The site on Pseudomonas serralysin posed a problem of mixed chemistry. Its strands displayed leucine, isoleucine, valine and tyrosine side chains among lysine, aspartate and asparagine, so a binder had to cover nonpolar surface while accommodating the polar groups beside it.

The target sequence was: MFSVWDGGGNDTLDFSGFTQNQKINLTATSFSDVGGLVGNVSIAKGVTIENAFGGSGNDLIIGNQVANTIKGGAGNDLIYGGGGADQLWGGAGSDTFVYGASSDSKPGAADKIFDFTSGSDKIDLSGITKGAGVTFVNAFTGHAGDAVLTYASGTNLGTLAVDFSGHGVADFLVTTVGQAAASDIVA

The starting binder was this nanobody: DVQLVESGGGLVQPGGSLRLSCAASGRTDSLYVMGWFRQAPGKEREFIGAILLIISFPYYAVSEKGRFTISRDNSKNTLYLQMNSLRPEDTAVYYCAALNDFNGVYEAEYYDYWGQGTLVTVSS

Computed backbone of the complex, before any changes:
Amino acid sequence: MFSVWDGGGNDTLDFSGFTQNQKINLTATSFSDVGGLVGNVSIAKGVTIENAFGGSGNDLIIGNQVANTIKGGAGNDLIYGGGGADQLWGGAGSDTFVYGASSDSKPGAADKIFDFTSGSDKIDLSGITKGAGVTFVNAFTGHAGDAVLTYASGTNLGTLAVDFSGHGVADFLVTTVGQAAASDIVA
Amino acid sequence: DVQLVESGGGLVQPGGSLRLSCAASGRTDSLYVMGWFRQAPGKEREFIGAILLIISFPYYAVSEKGRFTISRDNSKNTLYLQMNSLRPEDTAVYYCAALNDFNGVYEAEYYDYWGQGTLVTVSS
Repeated sequence: MFSVWDGGGNDTLDFSGFTQNQKINLTATSFSDVGGLVGNVSIAKGVTIENAFGGSGNDLIIGNQVANTIKGGAGNDLIYGGGGADQLWGGAGSDTFVYGASSDSKPGAADKIFDFTSGSDKIDLSGITKGAGVTFVNAFTGHAGDAVLTYASGTNLGTLAVDFSGHGVADFLVTTVGQAAASDIVA
Repeated sequence: DVQLVESGGGLVQPGGSLRLSCAASGRTDSLYVMGWFRQAPGKEREFIGAILLIISFPYYAVSEKGRFTISRDNSKNTLYLQMNSLRPEDTAVYYCAALNDFNGVYEAEYYDYWGQGTLVTVSS
């Protein structure tokens, strides 16, 4: 039953018990601000942590290049999953999921946002678009910046797909549980 | 405490370009966001854009639609605003601002620190 316990596995930074605004950074050699203190938690060189849970404050949570499970908790959280196919919960409050590159959530390795609330939560693509925006369409036209939103009410699953390259296919994809509207997308 | 000093303002013709700089000094290690606002005479301060420093994530006002680019030089603790395709309506005092939070990025009333501003005049 016991596996060898030599630094492998699926590891979690669980700070869900705190009420202060926190910065939780899963990148190697980074520092986090936990429980109202500054730079009090670090990740050693060569260590990979996969999961992070925030508390009831307004938290900034930064993922790494592997698949991360991130839960914001209560409060208005800002979640950067990074690379990998991430599993994301904003929790209660108005939460923002930010993307810096199309490869952060691509077809075949797309992030999933498990509790998306339209009108409250946002998906922010400004790290990719640099403020140029996207154009919402029903089907890709071959123009860069075409975005397609879908929603299947029977499963409560949505997708946001974007063709940033202009090649007529998505190079960015994120899945939501809950419907995302065009007004929820910042670009 | 944090001090912000803008530079690079001046007179420019319509269609021209200008690069503004904001040097930050003091206790800058507590800052989450640095940004740019502008204020034309008789108007409220208007958000232009900002950057979340730890991941260099940019925020832009929708109205700027790719004309302005925000960047930083971490080694010099300096924020830049590259403004292209300038128009007479871009004439304003441009302010650098900084925020010890990641909420309220778009709203001037949430920013903790402000520079004194640099004037940009766009005239034909």

All structures and effects on binding were computed rather than measured. Residues were numbered sequentially along each chain, with no antibody scheme.

At the start, the binder's CDR2 loop laid Leu52, Ile54 and Ile55 across the target's Lys23, Leu60, Ile62, Leu78 and Tyr80. Binder Phe57 and Pro58 met target Ser126 and Gly127, framework Tyr60 reached target Lys130 and Gly131, and CDR3 contributed Phe102. Each mutant was compared with the template, the best design up to that point.

Mutating binder phenylalanine 57 to tyrosine was predicted to stabilize the complex. The phenylalanine had rested against target Val98, Tyr99, Asp124, Ser126 and Gly127. Tyrosine occupied much the same place and added hydrogen bonds to the target's Asp124 side chain and to its backbone at Tyr99, Asp124, Ser126 and Gly127. The gain probably came from engaging polar groups that a bare ring could not satisfy. This mutant became the template.

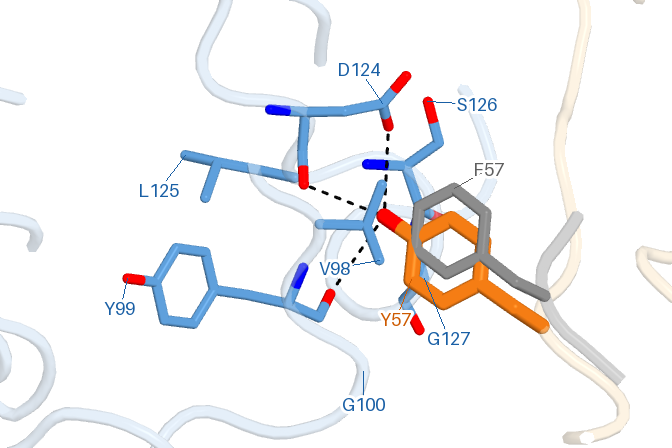
Phenylalanine 57 to tyrosine, with the old side chain in gray, the new in orange, and target residues including Val98, Tyr99, Asp124 and Ser126 in blue. These views use one predicted model apiece and draw its polar contacts as dashes; the text follows the consensus of the predictions, so the two can differ.

Together, binder tyrosine 57 to leucine and asparagine 103 to leucine were predicted to stabilize the complex greatly. Leu57 gave up the tyrosine's hydrogen bonds and settled against target Tyr80 and Val98. In CDR3, Leu103 packed against target Asn58 and Asn76, which the asparagine had only grazed, and the binder's Tyr60 backbone gained a hydrogen bond to target Ser126. Better packing may have outweighed the lost bonds, although neither mutation could be credited alone. Both were carried forward.

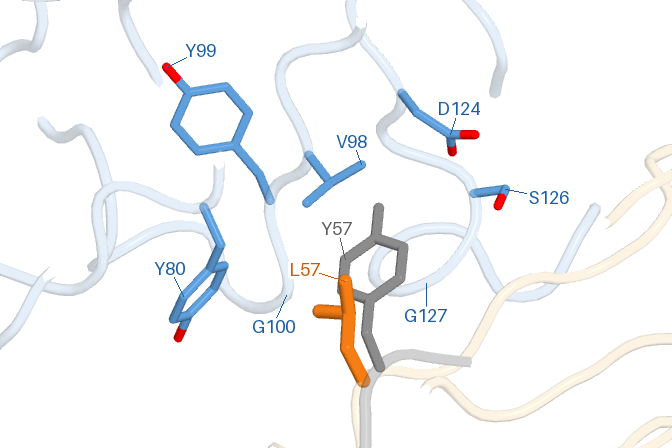
Tyrosine 57 to leucine, shown with target Tyr80, Val98, Asp124 and their neighbors.

Changing binder phenylalanine 102 to valine was predicted to destabilize the complex. The ring had spanned target Asn58, Asp59, Leu60 and Leu78, whereas valine no longer reached Asp59. Binder Tyr59 also lost its contacts with target Val98 and Asp124. The smaller side chain presumably covered the target's leucines less fully, and the template kept Phe102.

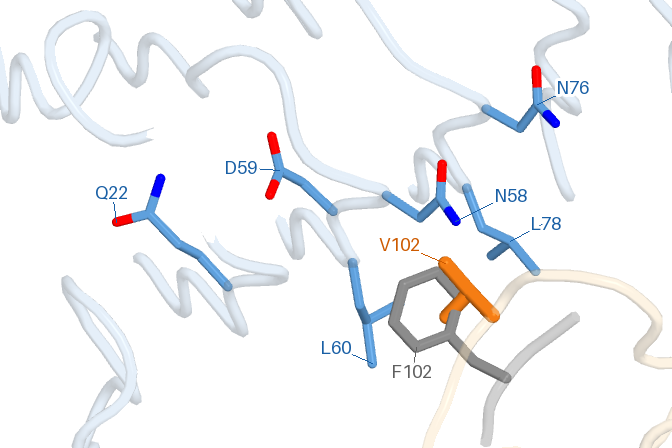
Phenylalanine 102 to valine beside target Asn58, Asp59, Leu60 and Leu78.

A mutant combining binder phenylalanine 102 to isoleucine with leucine 103 to glutamate was predicted to destabilize the complex severely. Ile102 touched the same target residues as the ring had, while Glu103 traded packing against target Asn58 and Asn76 for a hydrogen bond to Asn58. Target Leu60 also lost contact with binder Tyr32 and Leu52. Reduced nonpolar coverage and the cost of desolvating a carboxylate were both plausible causes. Neither mutation was kept.

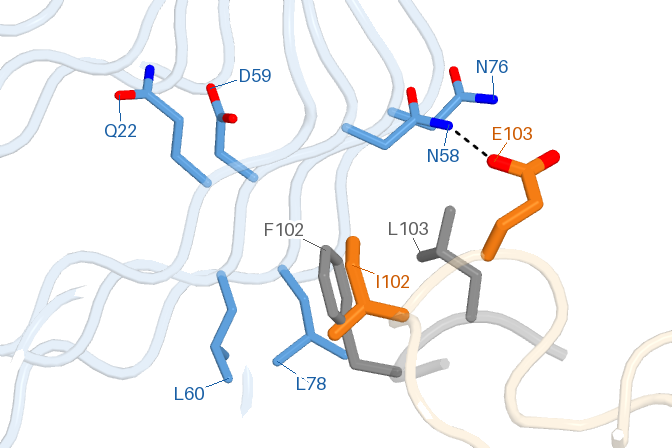
Phenylalanine 102 to isoleucine and leucine 103 to glutamate, with target Asn58, Leu60, Asn76 and Leu78.

For binder leucine 103 to isoleucine, the prediction was a less stable complex. Isoleucine only brushed target Asn58 and Asn76, where leucine had sat closely, and no other contact changed. Because the two are isomers, shape was the likely cause: leucine branches farther from the backbone and carries more bulk at its tip. Leu103 stayed.

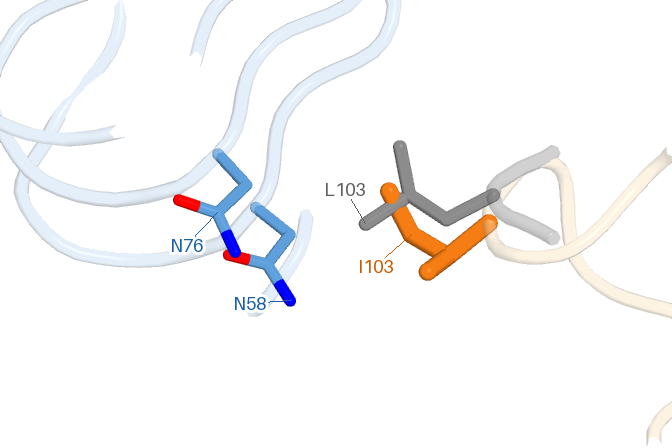
Leucine 103 to isoleucine opposite target Asn58 and Asn76.

Mutation of binder tyrosine 106 to arginine, in CDR3, left the predicted stability essentially unchanged. Tyrosine had hydrogen-bonded to target Asp124 and Ser126. Arginine preserved the bond to Ser126 and formed a salt bridge with Asp124. Either donor apparently served this polar spot, perhaps because the ion pair only repaid its own desolvation. The template retained tyrosine.

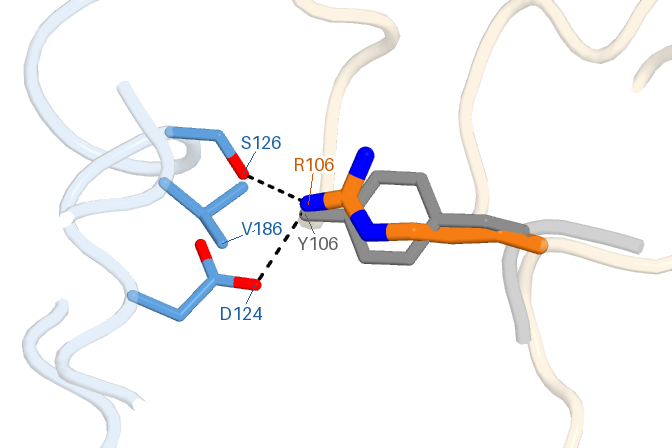
Tyrosine 106 to arginine, with target Asp124, Ser126 and Val186.

In the binder's CDR2, isoleucine 54 to aspartate was predicted to destabilize the complex. Like isoleucine, aspartate contacted target Lys23 and Ile62, and it added a salt bridge to Lys23 and a hydrogen bond to target Asn25. These may not have compensated for placing a charge against the nonpolar Ile62. Binder Pro58 and Tyr59 also lost target contacts farther along the loop. The mutation was dropped.

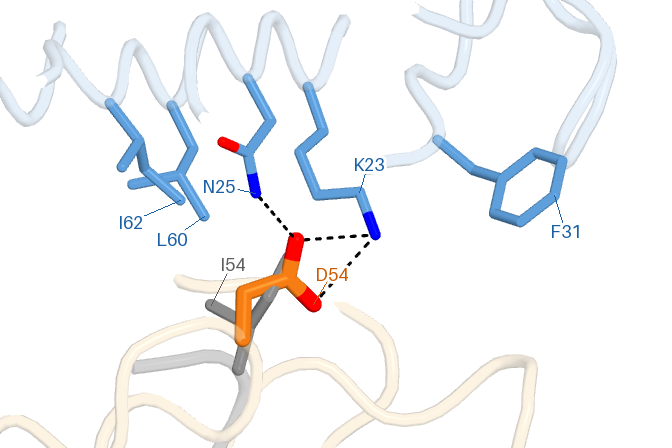
Isoleucine 54 to aspartate among target Lys23, Asn25 and Ile62.

Shortening binder leucine 57 to valine was predicted to destabilize the complex. Valine held on to target Tyr80 but touched Gly100 in place of Val98, and a new backbone hydrogen bond between binder Pro58 and target Gly127 did not make up the difference. Phenylalanine, tyrosine and leucine had all reached target Val98, which suggested that valine was too short. Leu57 remained.

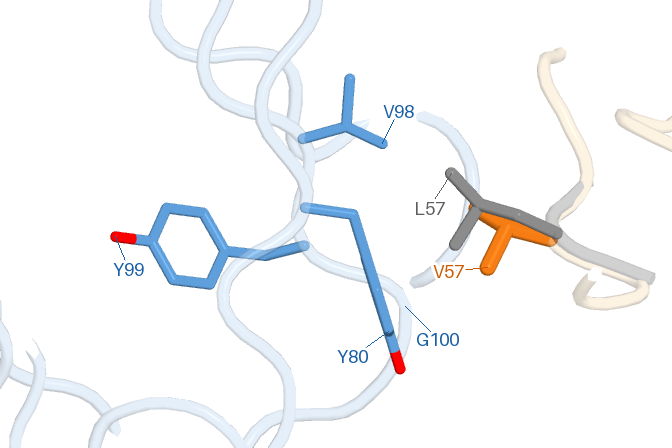
Leucine 57 to valine near target Tyr80, Val98, Tyr99 and Gly100.

The binder's CDR1 mutation tyrosine 32 to glycine lowered the predicted stability of the complex. Tyrosine had leaned on target Leu60, whereas glycine made no lasting contact with the target. Removing the side chain probably uncovered part of the nonpolar patch and may have loosened the loop. The template was unchanged.

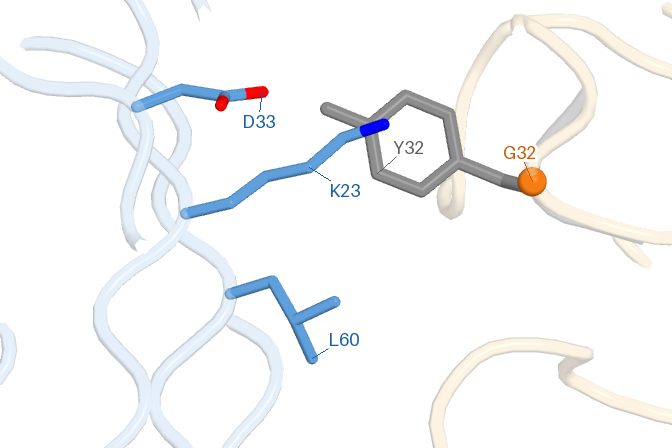
Tyrosine 32 to glycine, with target Lys23, Asp33 and Leu60.

Changing binder leucine 52 to isoleucine was predicted to destabilize the complex strongly. In the template, leucine lay against target Leu60; isoleucine met target Leu78 instead. Binder Tyr32 also lost target Leu60, while binder Pro58 and Tyr59 parted from target Gly127 and Val98, respectively. Branching next to the backbone seemed to disturb the seating of CDR2, and Leu52 was retained.

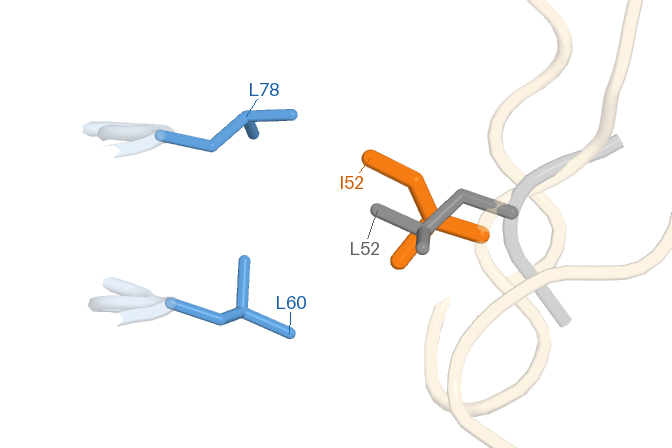
Leucine 52 to isoleucine beside target Leu60 and Leu78.

Mutating binder tyrosine 32 to aspartate was predicted to stabilize the complex. Contact with target Leu60 gave way to a salt bridge with target Lys23, which now lay against binder Phe102 rather than Ile54. The glycine mutant had shown the same rearrangement without the salt bridge, so the charge pair was the likeliest source of the gain. Asp32 entered the template.

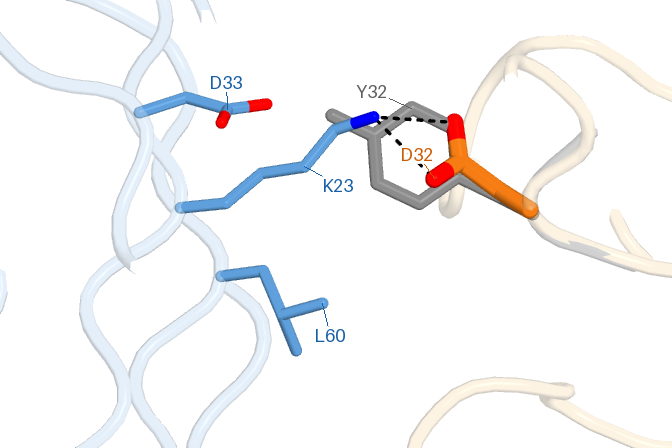
Tyrosine 32 to aspartate, with target Lys23, Asp33 and Leu60.

Binder leucine 57 to isoleucine, paired with tyrosine 59 to histidine, gave a large predicted destabilization. Ile57 kept target Tyr80 and Val98 and added Gly100. His59 still touched target Val98 but replaced packing against Asp124 with a hydrogen bond, and binder Tyr106 lost its bond to target Ser126. These modest shifts did not explain the size of the effect or show which mutation was responsible. Both were discarded.

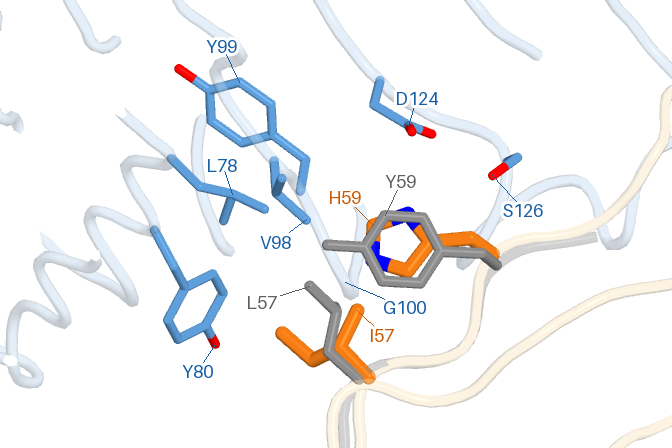
Leucine 57 to isoleucine and tyrosine 59 to histidine, with target Tyr80, Val98, Asp124 and Ser126.

The binder mutation leucine 103 to lysine was predicted to destabilize the complex sharply. Close contact with target Asn58 and Asn76 was replaced by glancing contact with Asn21 and Asn58, and binder Pro58 and Tyr60 both lost target Gly127. A flexible, charged side chain probably favored solvent over this surface. As with isoleucine, looser packing accompanied a poorer prediction, and Leu103 stayed.

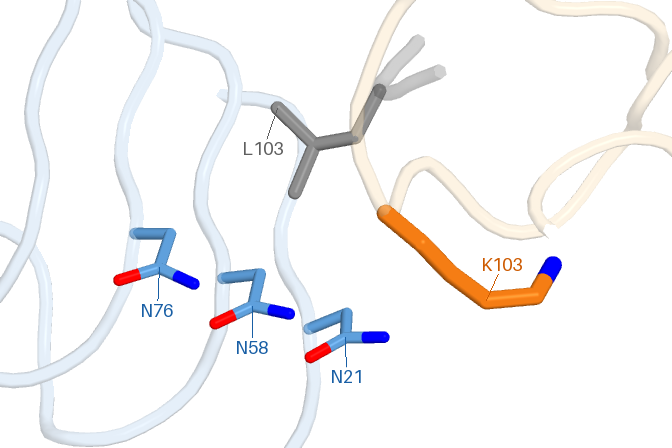
Leucine 103 to lysine near target Asn21, Asn58 and Asn76.

With binder aspartate 32 to glutamate and isoleucine 54 to tyrosine combined, the complex was predicted to be far less stable. Glu32 maintained the salt bridge to target Lys23. Tyr54 kept target Ile62, added Lys23 and Asn25, and hydrogen-bonded to the target's Phe31 backbone. However, binder Pro58 and Tyr59 lost their hold on target Gly127, Val98 and Asp124. The added bulk may have displaced CDR2, though the two mutations' effects could not be separated. Neither was carried forward.

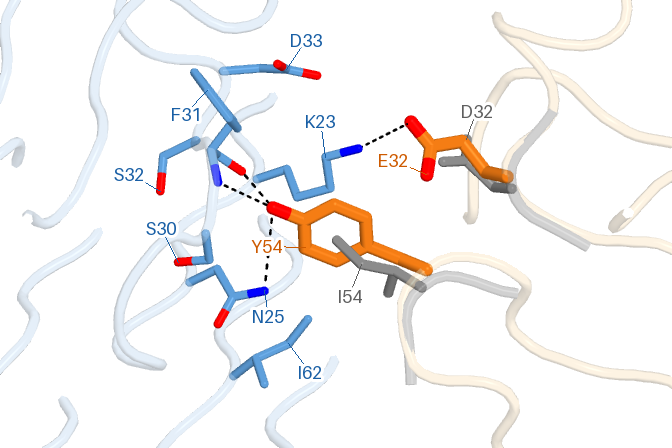
Aspartate 32 to glutamate and isoleucine 54 to tyrosine, with target Lys23, Asn25, Phe31 and Ile62.

In the binder's CDR3, tyrosine 110 to lysine was predicted to stabilize the complex. Neither side chain touched the target consistently, so the contacts offered no explanation. The mutation was kept.

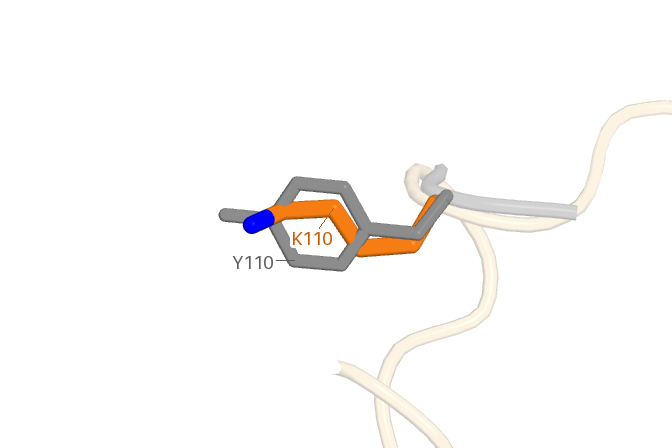
Tyrosine 110 to lysine, with no target residue close enough to be drawn.

This mutant was the best of the series, carrying Asp32, Leu57, Leu103 and Lys110. Its interface was modelled with confidence, and its complex was predicted to be far more stable than the starting one.

Its sequence was: DVQLVESGGGLVQPGGSLRLSCAASGRTDSLDVMGWFRQAPGKEREFIGAILLIISLPYYAVSEKGRFTISRDNSKNTLYLQMNSLRPEDTAVYYCAALNDFLGVYEAEKYDYWGQGTLVTVSS

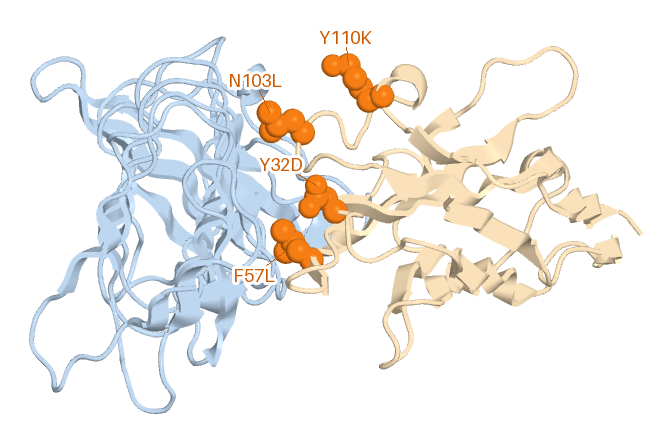
The whole final complex, with the target in pale blue, the binder in pale orange, and side chains that differ from the start as orange spheres.

Overall, the predictions favored a closely fitted nonpolar center. Binder Leu52 and the large ring of Phe102 covered target Leu60, Leu57 spanned target Tyr80 and Val98, and Leu103 lay against target Asn58 and Asn76. Binder Ile54 and the unvaried Ile55 covered target Ile62. Around this center, the predictions favored aspartate at binder position 32 to pair with target Lys23, accepted tyrosine or arginine at 106 opposite target Asp124 and Ser126, and preferred lysine to tyrosine at 110 for no evident reason.

They argued against isoleucine at binder position 52 or 103, valine at 57 or 102, glycine at 32, aspartate at 54 and lysine at 103. New polar bonds were a poor predicted trade when binder Pro58 and Tyr59 lost their packing along the way.